The surface we are looking at is a run of strands and loops on a peptidase from Bacteroidota, and it carries a lot of charge. Arginines and lysines dominate, with a few acidic residues among them. Our binder is a 90-residue minibinder that lays a strand alongside this surface and reaches over it with the loop near its C-terminal end. One caution before we start: the structures and the binding outcomes here are all computed, and none has been measured.

Here is the target: MKSNIKKNYVLGRVDKIDLPDLELFDLDAKIDTGAYSSSIHCHNIEIEKVNGKEILKCNLLDPKHPVYNEKVFRFDDFTRTRVKSSNGQVQKRFLIRTDILLFGNRFSTDFTLNDRQEMKYPILLGRKLLRQGFVVDVKQFNRSFRRKSKLEADNK

And here is the binder we start from: QNLYRNILVEGVKKKDLKKLKKEIKKAEKEYGIEIELLAIGPYGGKNKKMLEYEVKSKDAKKAEKIIKKIAKRLKIKAKIRVRPYDGDDQ

A model of the two together, with the target as the first chain:
């Protein structure tokens, strides 16, 4: 409707984001222009067969992250994919789809499940998401989170 | 212009992780440069790891030299690389 909204949202080097359908909020995320796919830190990946259908089970986030819980997440609509890791090796990973909240808007995107031992930022946001209307200014930080915080304060 | 670089420290044995991380953190304070640990992941096998650090571009050469010196002092066999790339790619 408004053509002036075609302006790109500005993301910084890092932010705090929400994954509302997973009930995960204020997640530490790094904007990763060097990666095509976004990723989410995971642990204990298992495939369970129930009546011939595959269910992916895992724990999400880094155990040291403040919002980490021991919830076992279950996905029946996952896919398998191949990614080239930062060390140049091709790895097989699972891919899930879920919405992310940024600047008060929902964006549908994919996350590969990143089974590393430690991750300071459990969410890495790649170019596939960024192409939906974001530009990156590495001098900035928490722009989406600060907007969310101001809106919450102003609603009082 | 890219304001940050990644430094990958590859092939570190599990037993050496704690000592290496501690000495790099000490050097961060000693030299007054930020060398932020982003991730630890697998490298070629279950007993070897890769550490991924982020530094400002202006500090990258100095940080690389510092990390190499620490690894040599600690007798840690590792490959150290500086890259602008800080994530996975397809």

In the starting model, binder residues Leu38 and Ile40, on the second strand, share backbone hydrogen bonds with target residues Gln117, Glu118 and Lys120. Around that strand sit charge pairs: binder Glu36 and Glu54 with target Arg13, and binder Lys21 with target Glu118. At the far end, binder Asp88 reaches target Arg93 and Arg116. Each round changes the working design, and we keep the changes only if the prediction improves.

## Round 1: L37Y and I40T

Engineered into the working design, the L37Y and I40T changes are predicted to tighten binding to the target, so both are carried forward. The two residues sit on the binder's second strand. Leu37 only grazes target Glu118 and Lys120. Tyr37 hydrogen-bonds to Glu118 and rests against it. Ile40 touches Glu118, while Thr40 touches Gln117 instead, and the backbone hydrogen bonds at this position stay. Binder Ala39, between them, now meets target Met119. A likely reason is tyrosine's hydroxyl, which gives Glu118 a polar partner that leucine cannot, though the two changes are not tested apart.

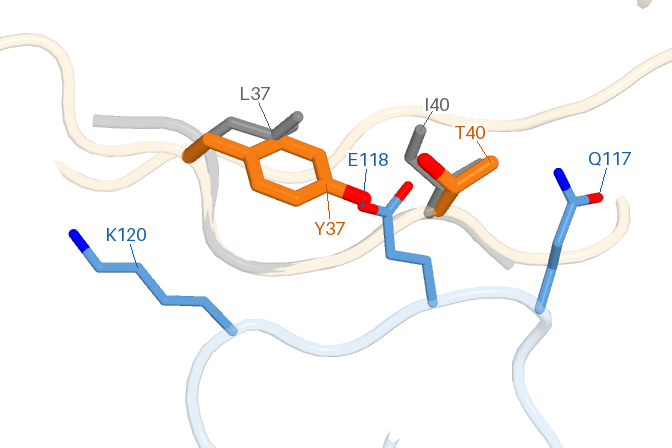
Changes L37Y and I40T in the binder, old side chains gray and new ones orange, with target residues Gln117, Glu118 and Lys120 in blue. Throughout, dashed lines are the polar contacts of just the one model drawn; the discussion ignores those that don't recur across predictions.

## Round 2: G41A and Y85F

Binding verdict, G41A plus Y85F in the binder: predicted to be worse, so the working design stays as it was. Gly41, on the second strand, makes only slight contact with target Arg116. Tyr85, in the C-terminal loop, does more: it hydrogen-bonds to target Lys30, lies against it, and hydrogen-bonds to the backbone of Ile31. The model finds no reliable placement for the changed binder, so we cannot read its new contacts. Phenylalanine keeps the ring but lacks the hydroxyl, and losing those hydrogen bonds may be part of the cost.

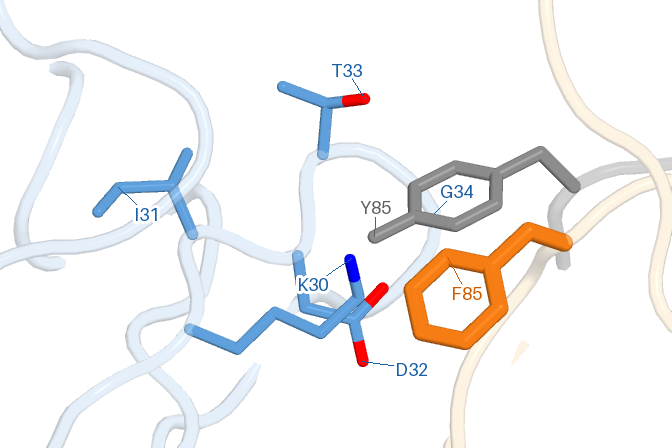
Change Y85F in the binder, with target residues Lys30, Ile31, Asp32, Thr33 and Gly34.

## Round 3: E36M

For the binder carrying E36M, association with the target is predicted to be favored over the working design, and the change is kept. This one stands alone, so the credit is clear. Glu36, on the second strand, pairs its charge with target Arg13 and Lys120 and hydrogen-bonds to Tyr121. Met36 gives all that up and simply rests against Arg13. Elsewhere, binder Glu34 picks up a salt bridge with Arg13, and binder Asp89 gains a hydrogen bond to target Ser37. Binder Leu38 loses Tyr121, and Tyr85 loses its packing against Lys30. Perhaps Glu34 makes up for the lost charge at Arg13, but the contacts alone do not fully explain the gain.

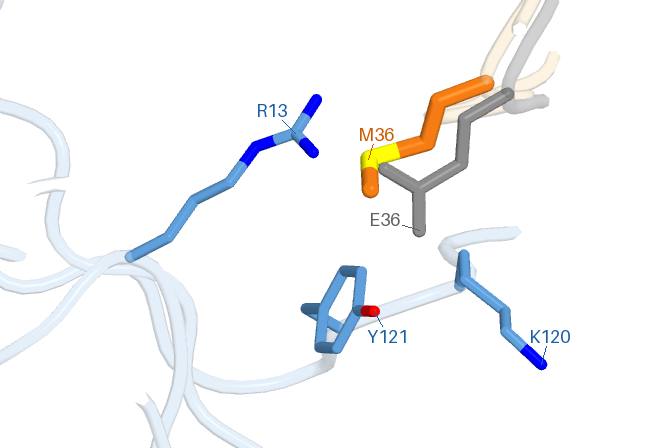
Change E36M in the binder, with target residues Arg13, Lys120 and Tyr121.

## Round 4: L8I and M36F

Engineered into the working design, the L8I and M36F changes are predicted to loosen binding to the target by a wide margin, and neither is kept. Leu8, on the first strand, touches target Asn87. Met36 is the residue we have just gained, resting against Arg13. The changed binder has no placement we can trust, so its contacts are unknown. All four side chains are hydrophobic, so polarity is not the issue. Shape may be, since isoleucine is branched and phenylalanine is bulky, but the contacts do not settle it.

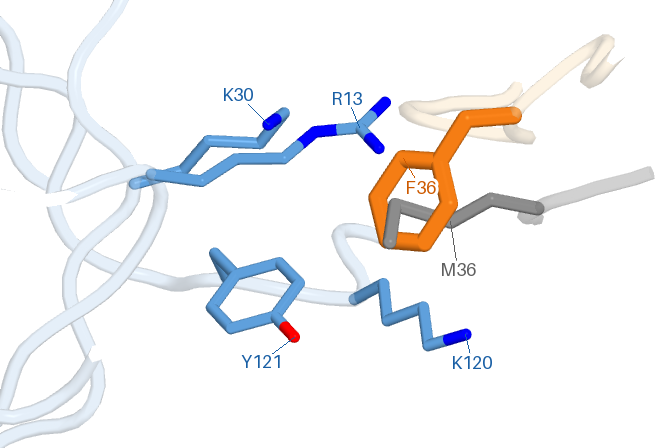
Change M36F in the binder, with target residues Arg13, Lys30, Lys120 and Tyr121.

## Round 5: Y37F and E54D

Binding verdict, Y37F plus E54D in the binder: predicted to be far worse, and the working design stands. Tyr37 hydrogen-bonds to target Glu118 and lies against both Glu118 and Lys120. Glu54, on the third strand, bridges two positive target residues, Arg13 and Lys30. No dependable pose comes back for the variant. Phenylalanine cannot replace the hydroxyl, and aspartate, though still negative, is shorter. Either could plausibly hurt, and this round cannot separate them.

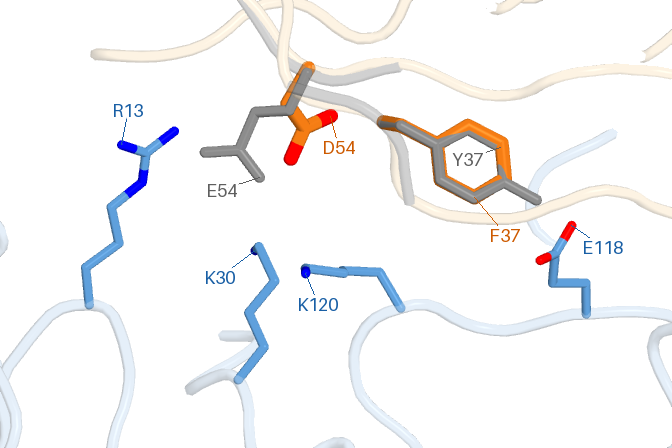
Changes Y37F and E54D, with the variant laid onto the earlier design's pose and target residues Arg13, Lys30, Glu118 and Lys120 shown.

## Round 6: K21R and E54Q

For the binder carrying K21R and E54Q, association with the target is predicted to be strongly disfavored relative to the working design, so both changes are dropped. Lys21, on the first helix, forms a salt bridge with target Glu118, and arginine would keep that positive charge. Glu54 holds Arg13 and Lys30, and glutamine is neutral. We have no trustworthy contacts for the variant. The lost negative charge at position 54 looks the likelier problem, but that is an inference from a paired change.

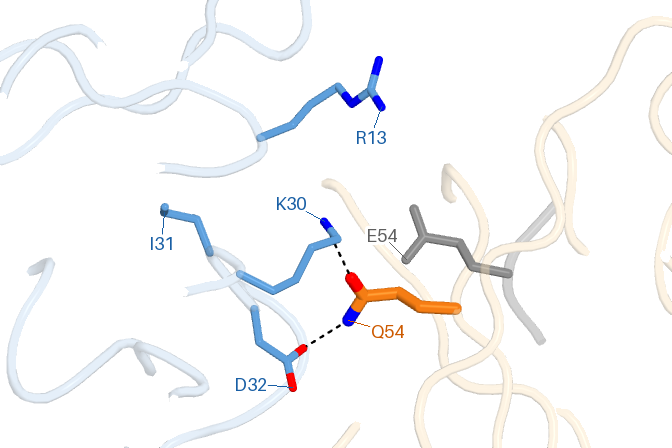
Change E54Q in the binder, with target residues Arg13, Lys30, Ile31 and Asp32.

## Round 7: P42R and D89N

Engineered into the working design, the P42R and D89N changes are predicted to tighten binding to the target, and both are carried forward. Pro42, at the end of the second strand, has no steady contact with the target. Arg42 forms a salt bridge with target Asp115 and a hydrogen bond to its backbone. In the C-terminal loop, Asp89 hydrogen-bonds to Ser37 and touches Ser37 and Val83. Asn89 reaches the backbone of Gly34 and Tyr36 and hydrogen-bonds to Arg127, and it keeps its own backbone bond with Lys84. Binder Asp88 gains a backbone bond with Ser37, while binder Gln90 loses one to Arg127. The new opposite-charge pair at Asp115 is a plausible contributor, but the credit is shared.

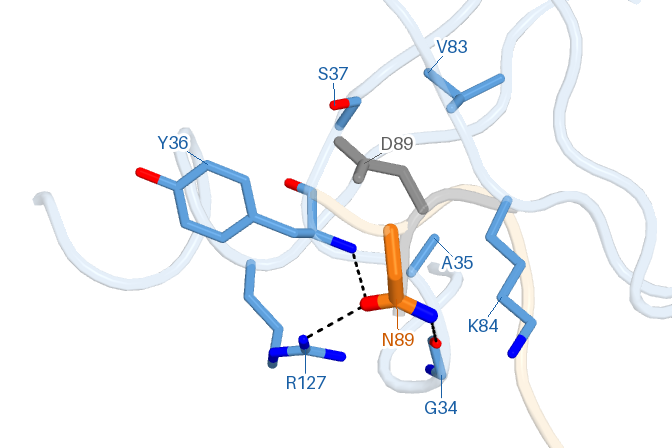
Change D89N in the binder, with target residues Gly34, Ala35, Tyr36, Ser37, Val83, Lys84 and Arg127.

## Round 8: E54W and Y85T

Binding verdict, E54W plus Y85T in the binder: predicted to be far worse, so neither change stays. Glu54 is still paired with target Arg13 and Lys30. Tyr85 hydrogen-bonds to Lys30 and rests on Gly34. Tryptophan is large and uncharged, and threonine keeps a hydroxyl but has no ring. The model offers no firm placement for this variant. Removing the negative charge between two positive residues is a reasonable suspect, though Tyr85 changes too.

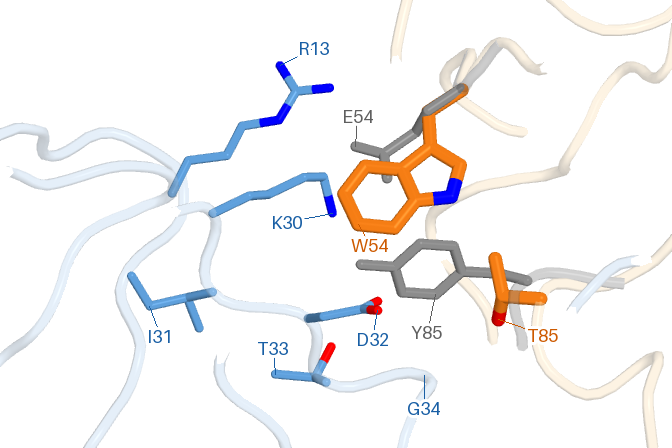
Changes E54W and Y85T, with the variant laid onto the earlier design's pose and target residues Arg13, Lys30, Ile31, Asp32, Thr33 and Gly34 shown.

## Round 9: E34D and E54P

For the binder carrying E34D and E54P, association with the target is predicted to be strongly disfavored relative to the working design, which stays in place. Glu34, in the loop before the second strand, and Glu54 both form salt bridges with target Arg13, and Glu54 also holds Lys30. This time the model does give a pose, but the binder has shifted, and neither Asp34 nor Pro54 keeps a steady contact. Binder Tyr4 and Met36 lose Arg13 as well, and Leu8 loses Asn87. Proline has no charge to offer Arg13 or Lys30, which may help explain the shift.

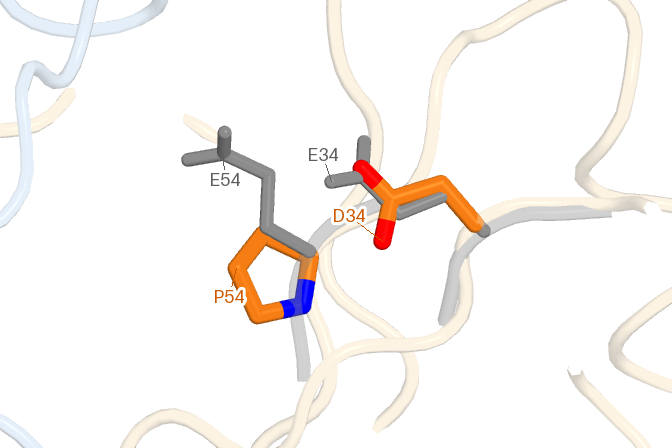
Changes E34D and E54P, with the old binder laid onto the new pose and no target residue close enough to be drawn.

## Round 10: K49I and E54D

Engineered into the working design, the K49I and E54D changes are predicted to loosen binding to the target severely, and they are set aside. Lys49, on the third strand, hydrogen-bonds to target Gln117 and lies against it, which isoleucine's side chain cannot do in full because it has no polar group. At position 54, aspartate keeps the charge facing Arg13 and Lys30 on a shorter side chain. The new contacts cannot be read. The shorter reach at 54 may matter, but its partner change could be to blame instead.

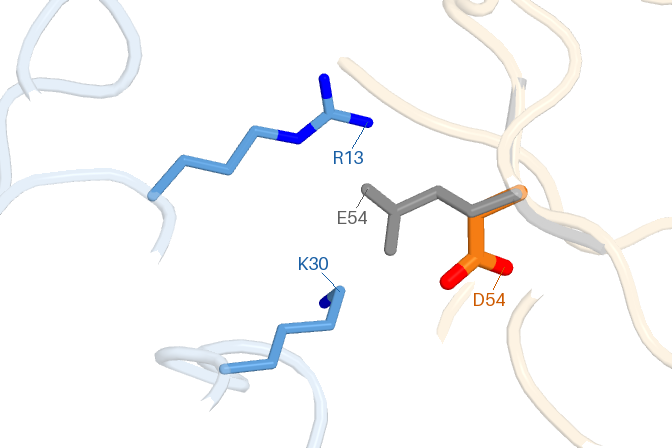
Change E54D, with the variant laid onto the earlier design's pose and target residues Arg13 and Lys30 shown.

## Round 11: Y37L and E54L

Binding verdict, Y37L plus E54L in the binder: predicted to be far worse, and the working design is unchanged. Y37L undoes one of the first changes we kept, removing both the hydrogen bond to target Glu118 and the ring that lies against Lys120. E54L puts a greasy side chain where a negative one faces Arg13 and Lys30. Again there is no reliable pose. Leucine can supply neither the hydrogen bond nor the charge, so a loss at both sites is a fair inference.

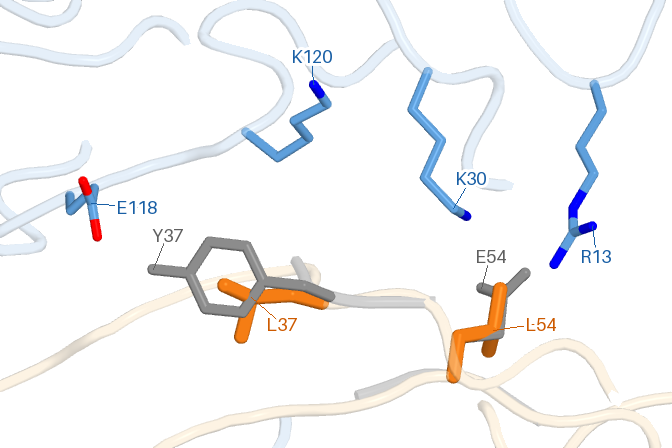
Changes Y37L and E54L, with the variant laid onto the earlier design's pose and target residues Arg13, Lys30, Glu118 and Lys120 shown.

## Round 12: T40Q and D88N

For the binder carrying T40Q and D88N, association with the target is predicted to be strongly disfavored relative to the working design, so we keep neither. Gln40 looks comfortable: the backbone bonds with Gln117 and Glu118 remain, and its side chain adds a hydrogen bond to Gln117. Position 88, in the C-terminal loop, is another story. Asp88 has a salt bridge with target Arg93, backbone bonds with Tyr36 and Ser37, and contact with Val83. Asn88 merely brushes Tyr36 and Arg127, and the whole pose moves. Asparagine is neutral and cannot pair with Arg93, which is a likely part of the loss.

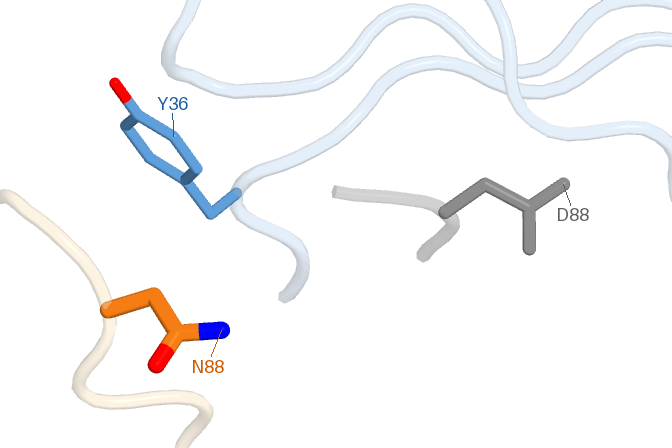
Change D88N, with the old binder laid onto the new pose and target residue Tyr36 shown.

## Round 13: Y37H and G87E

Engineered into the working design, the Y37H and G87E changes are predicted to loosen binding to the target by a wide margin, and both are dropped. Tyr37 is doing its usual work on Glu118 and Lys120. Gly87, in the C-terminal loop, shares a backbone hydrogen bond with target Gly34. The variant's placement is too uncertain to read. Glutamate brings bulk to a spot where glycine has no side chain, and that may disturb the loop, but the histidine change is just as open to suspicion.

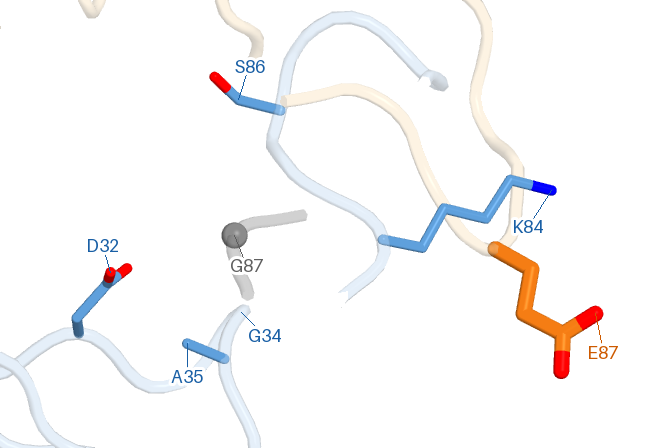
Change G87E, with the variant laid onto the earlier design's pose and target residues Asp32, Gly34, Ala35, Lys84 and Ser86 shown.

## Round 14: N6H and G41D

Binding verdict, N6H plus G41D in the binder: predicted to be improved, and both changes join the working design. Residue 6, on the first strand, grazes target Ser86 before and after, so its contacts say little. Gly41, on the second strand, only skims Arg116. Asp41 lies against Arg116 and hydrogen-bonds to the backbone of Gln117. A negative side chain beside a positive arginine is a sensible match, and it is the more visible of the two changes.

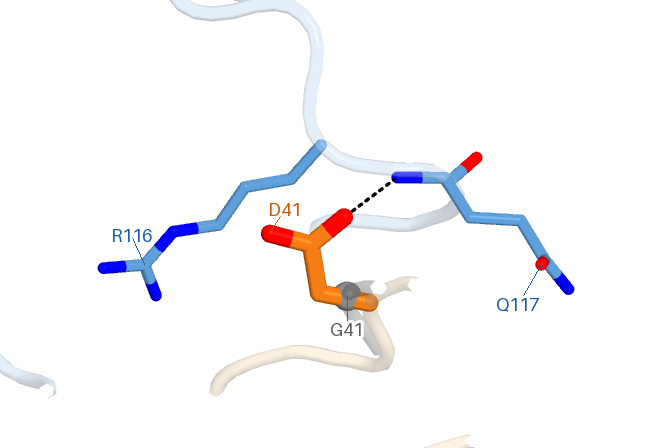
Change G41D in the binder, with target residues Arg116 and Gln117.

## Round 15: L3V and G87L

For the binder carrying L3V and G87L, association with the target is predicted to be disfavored relative to the working design, which we keep. Near the start of the chain, Leu3 has no steady contact, whereas Val3 meets target Val138, and so does binder Tyr4. Asp41 also gains a salt bridge with Arg116. In the C-terminal loop, though, Leu87 loses the backbone bond with Gly34, Tyr85 lets go of Gly34, and Asp88 loses its backbone bond with Tyr36. Leu8 also comes away from Asn87. The bulk of leucine in place of glycine may be what upsets the loop.

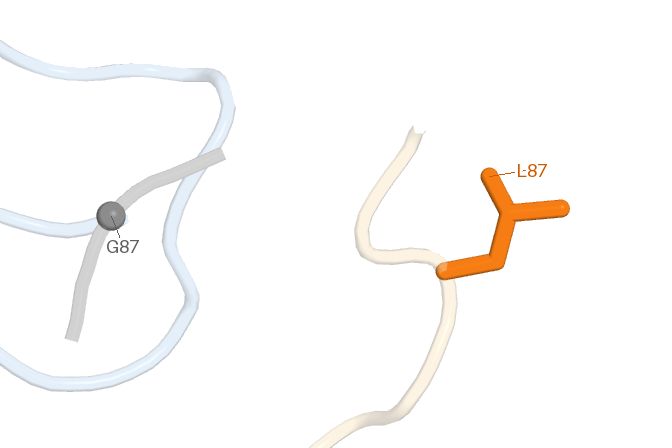
Change G87L, with the old binder laid onto the new pose and no target residue close enough to be drawn.

## Round 16: E34N and K49Q

Engineered into the working design, the E34N and K49Q changes are predicted to loosen binding to the target, so they are not kept. Glu34 has a salt bridge with target Arg13, and Asn34 manages only a hydrogen bond. Gln49 keeps the hydrogen bond to Gln117 but loses the packing against it. In the C-terminal loop, Asp88 loses its backbone bond with Ser37, and Asn89 loses its bonds with Tyr36 and Lys84. New touches by Tyr4, Ala39 and Arg83 do not make up for this in the prediction. Asparagine's missing charge at Arg13 is one plausible cost.

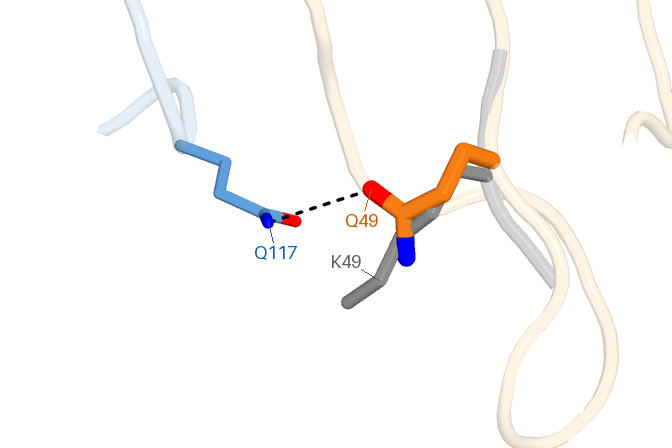
Change K49Q in the binder, with target residue Gln117.

## Round 17: L8F, K49L and D86S

Binding verdict, L8F, K49L and D86S in the binder: predicted to be improved, and all three are carried forward. Leu8 touches target Asn87, and Phe8 covers both Asn87 and Ser86. Leu49 gives up the hydrogen bond to Gln117 and barely meets it. Residue 86, in the C-terminal loop, skims Gly34 and Ser86 either way. Around them, Tyr4 gains Val138, and Asn89 trades its bonds to Tyr36 and Arg127 for Ser37 and Val83. Asp41 loses its bond to the backbone of Gln117. Phenylalanine's larger surface may help, but three changes arrive together and none can claim the gain.

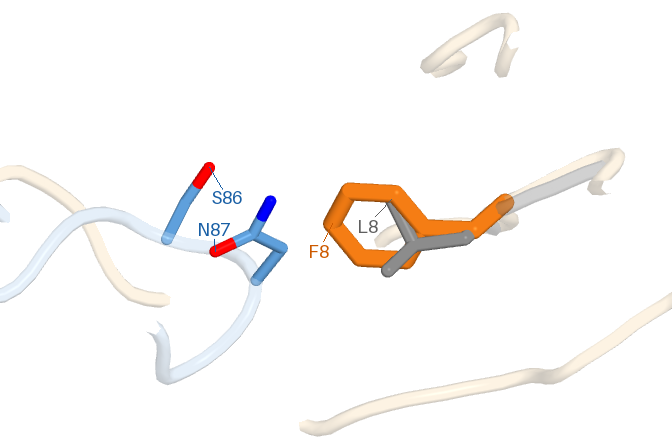
Change L8F in the binder, with target residues Ser86 and Asn87.

## Round 18: Y4E, Y37R and R42Q

For the binder carrying Y4E, Y37R and R42Q, association with the target is predicted to be strongly disfavored relative to the working design, so all three are rejected. Tyr4, on the first strand, rests against target Arg13 and Val138, and Glu4 has no steady contact. Arg37 forms a salt bridge with Glu118 but loses Lys120. Arg42 hydrogen-bonds to the backbone of Asp115, and Gln42 does not reach it. Met36 also loses Arg13, and Ala39 loses Met119. Asp41 regains its salt bridge with Arg116, yet that is not enough. Losing the aromatic side chains at 4 and 37 may account for part of the drop.

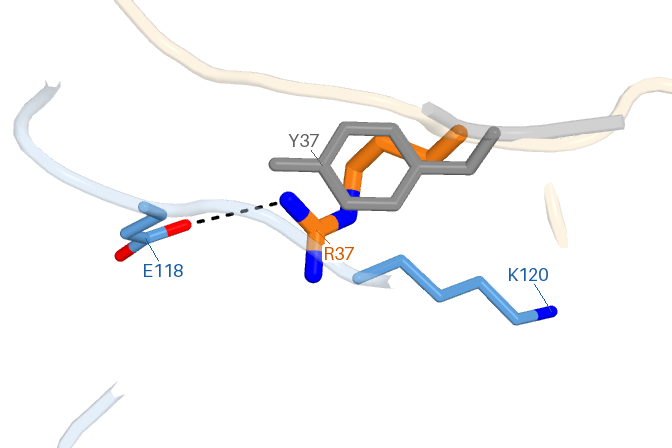
Change Y37R in the binder, with target residues Glu118 and Lys120.

## Where we end up

The best design overall is the one that came out of the round with L8F, K49L and D86S. It is predicted to bind far better than the starting binder, and its modelled interface is confident.

The final binder: QNLYRHIFVEGVKKKDLKKLKKEIKKAEKEYGIEIMYLATDRYGGKNKLMLEYEVKSKDAKKAEKIIKKIAKRLKIKAKIRVRPYSGDNQ

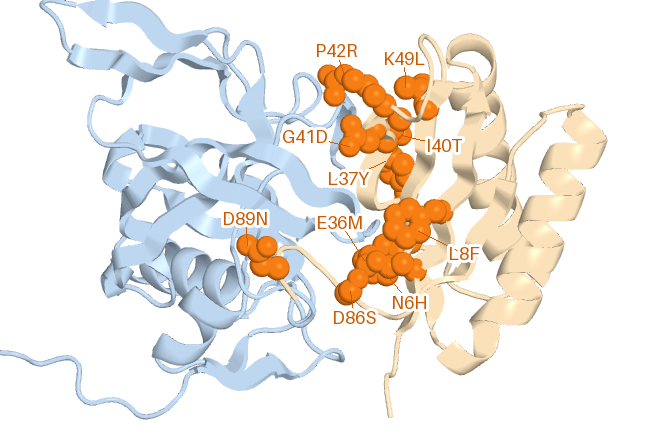
The whole final complex, target pale blue and binder pale orange, with the side chains that differ from the start shown as orange spheres.

## What this target wants from a binder

The predictions favor a binder that answers the target's positive charges with negative ones. Glu54, facing Arg13 and Lys30, is the clearest case: every replacement, even aspartate, comes out far worse, though always alongside another change. Glu34 at Arg13 and Asp88 at Arg93 point the same way, with the same doubt. Charge is not everything, however, since methionine beats glutamate at position 36 when tested alone.

On the second strand, the predictions favor tyrosine at 37, with both its ring and its hydroxyl. Phenylalanine, leucine, histidine and arginine all appear in losing combinations. Nearby, Thr40 keeps the strand's backbone bonds, Asp41 suits Arg116, and Arg42 suits Asp115. Position 49 does not seem to need a polar side chain, because leucine sits there in the best design.

In the C-terminal loop, keep Gly87 small and Tyr85 intact, and let Asn89 hold the loop against the target. On the first strand, Tyr4 and Phe8 supply aromatic surface.

What to avoid, on these predictions, is neutralizing or shortening the acids that face arginine and lysine, putting bulk at Gly87, or trading Tyr37 for a side chain that does only half its job. Most of these lessons come from changes made together, so single changes would be the natural next test.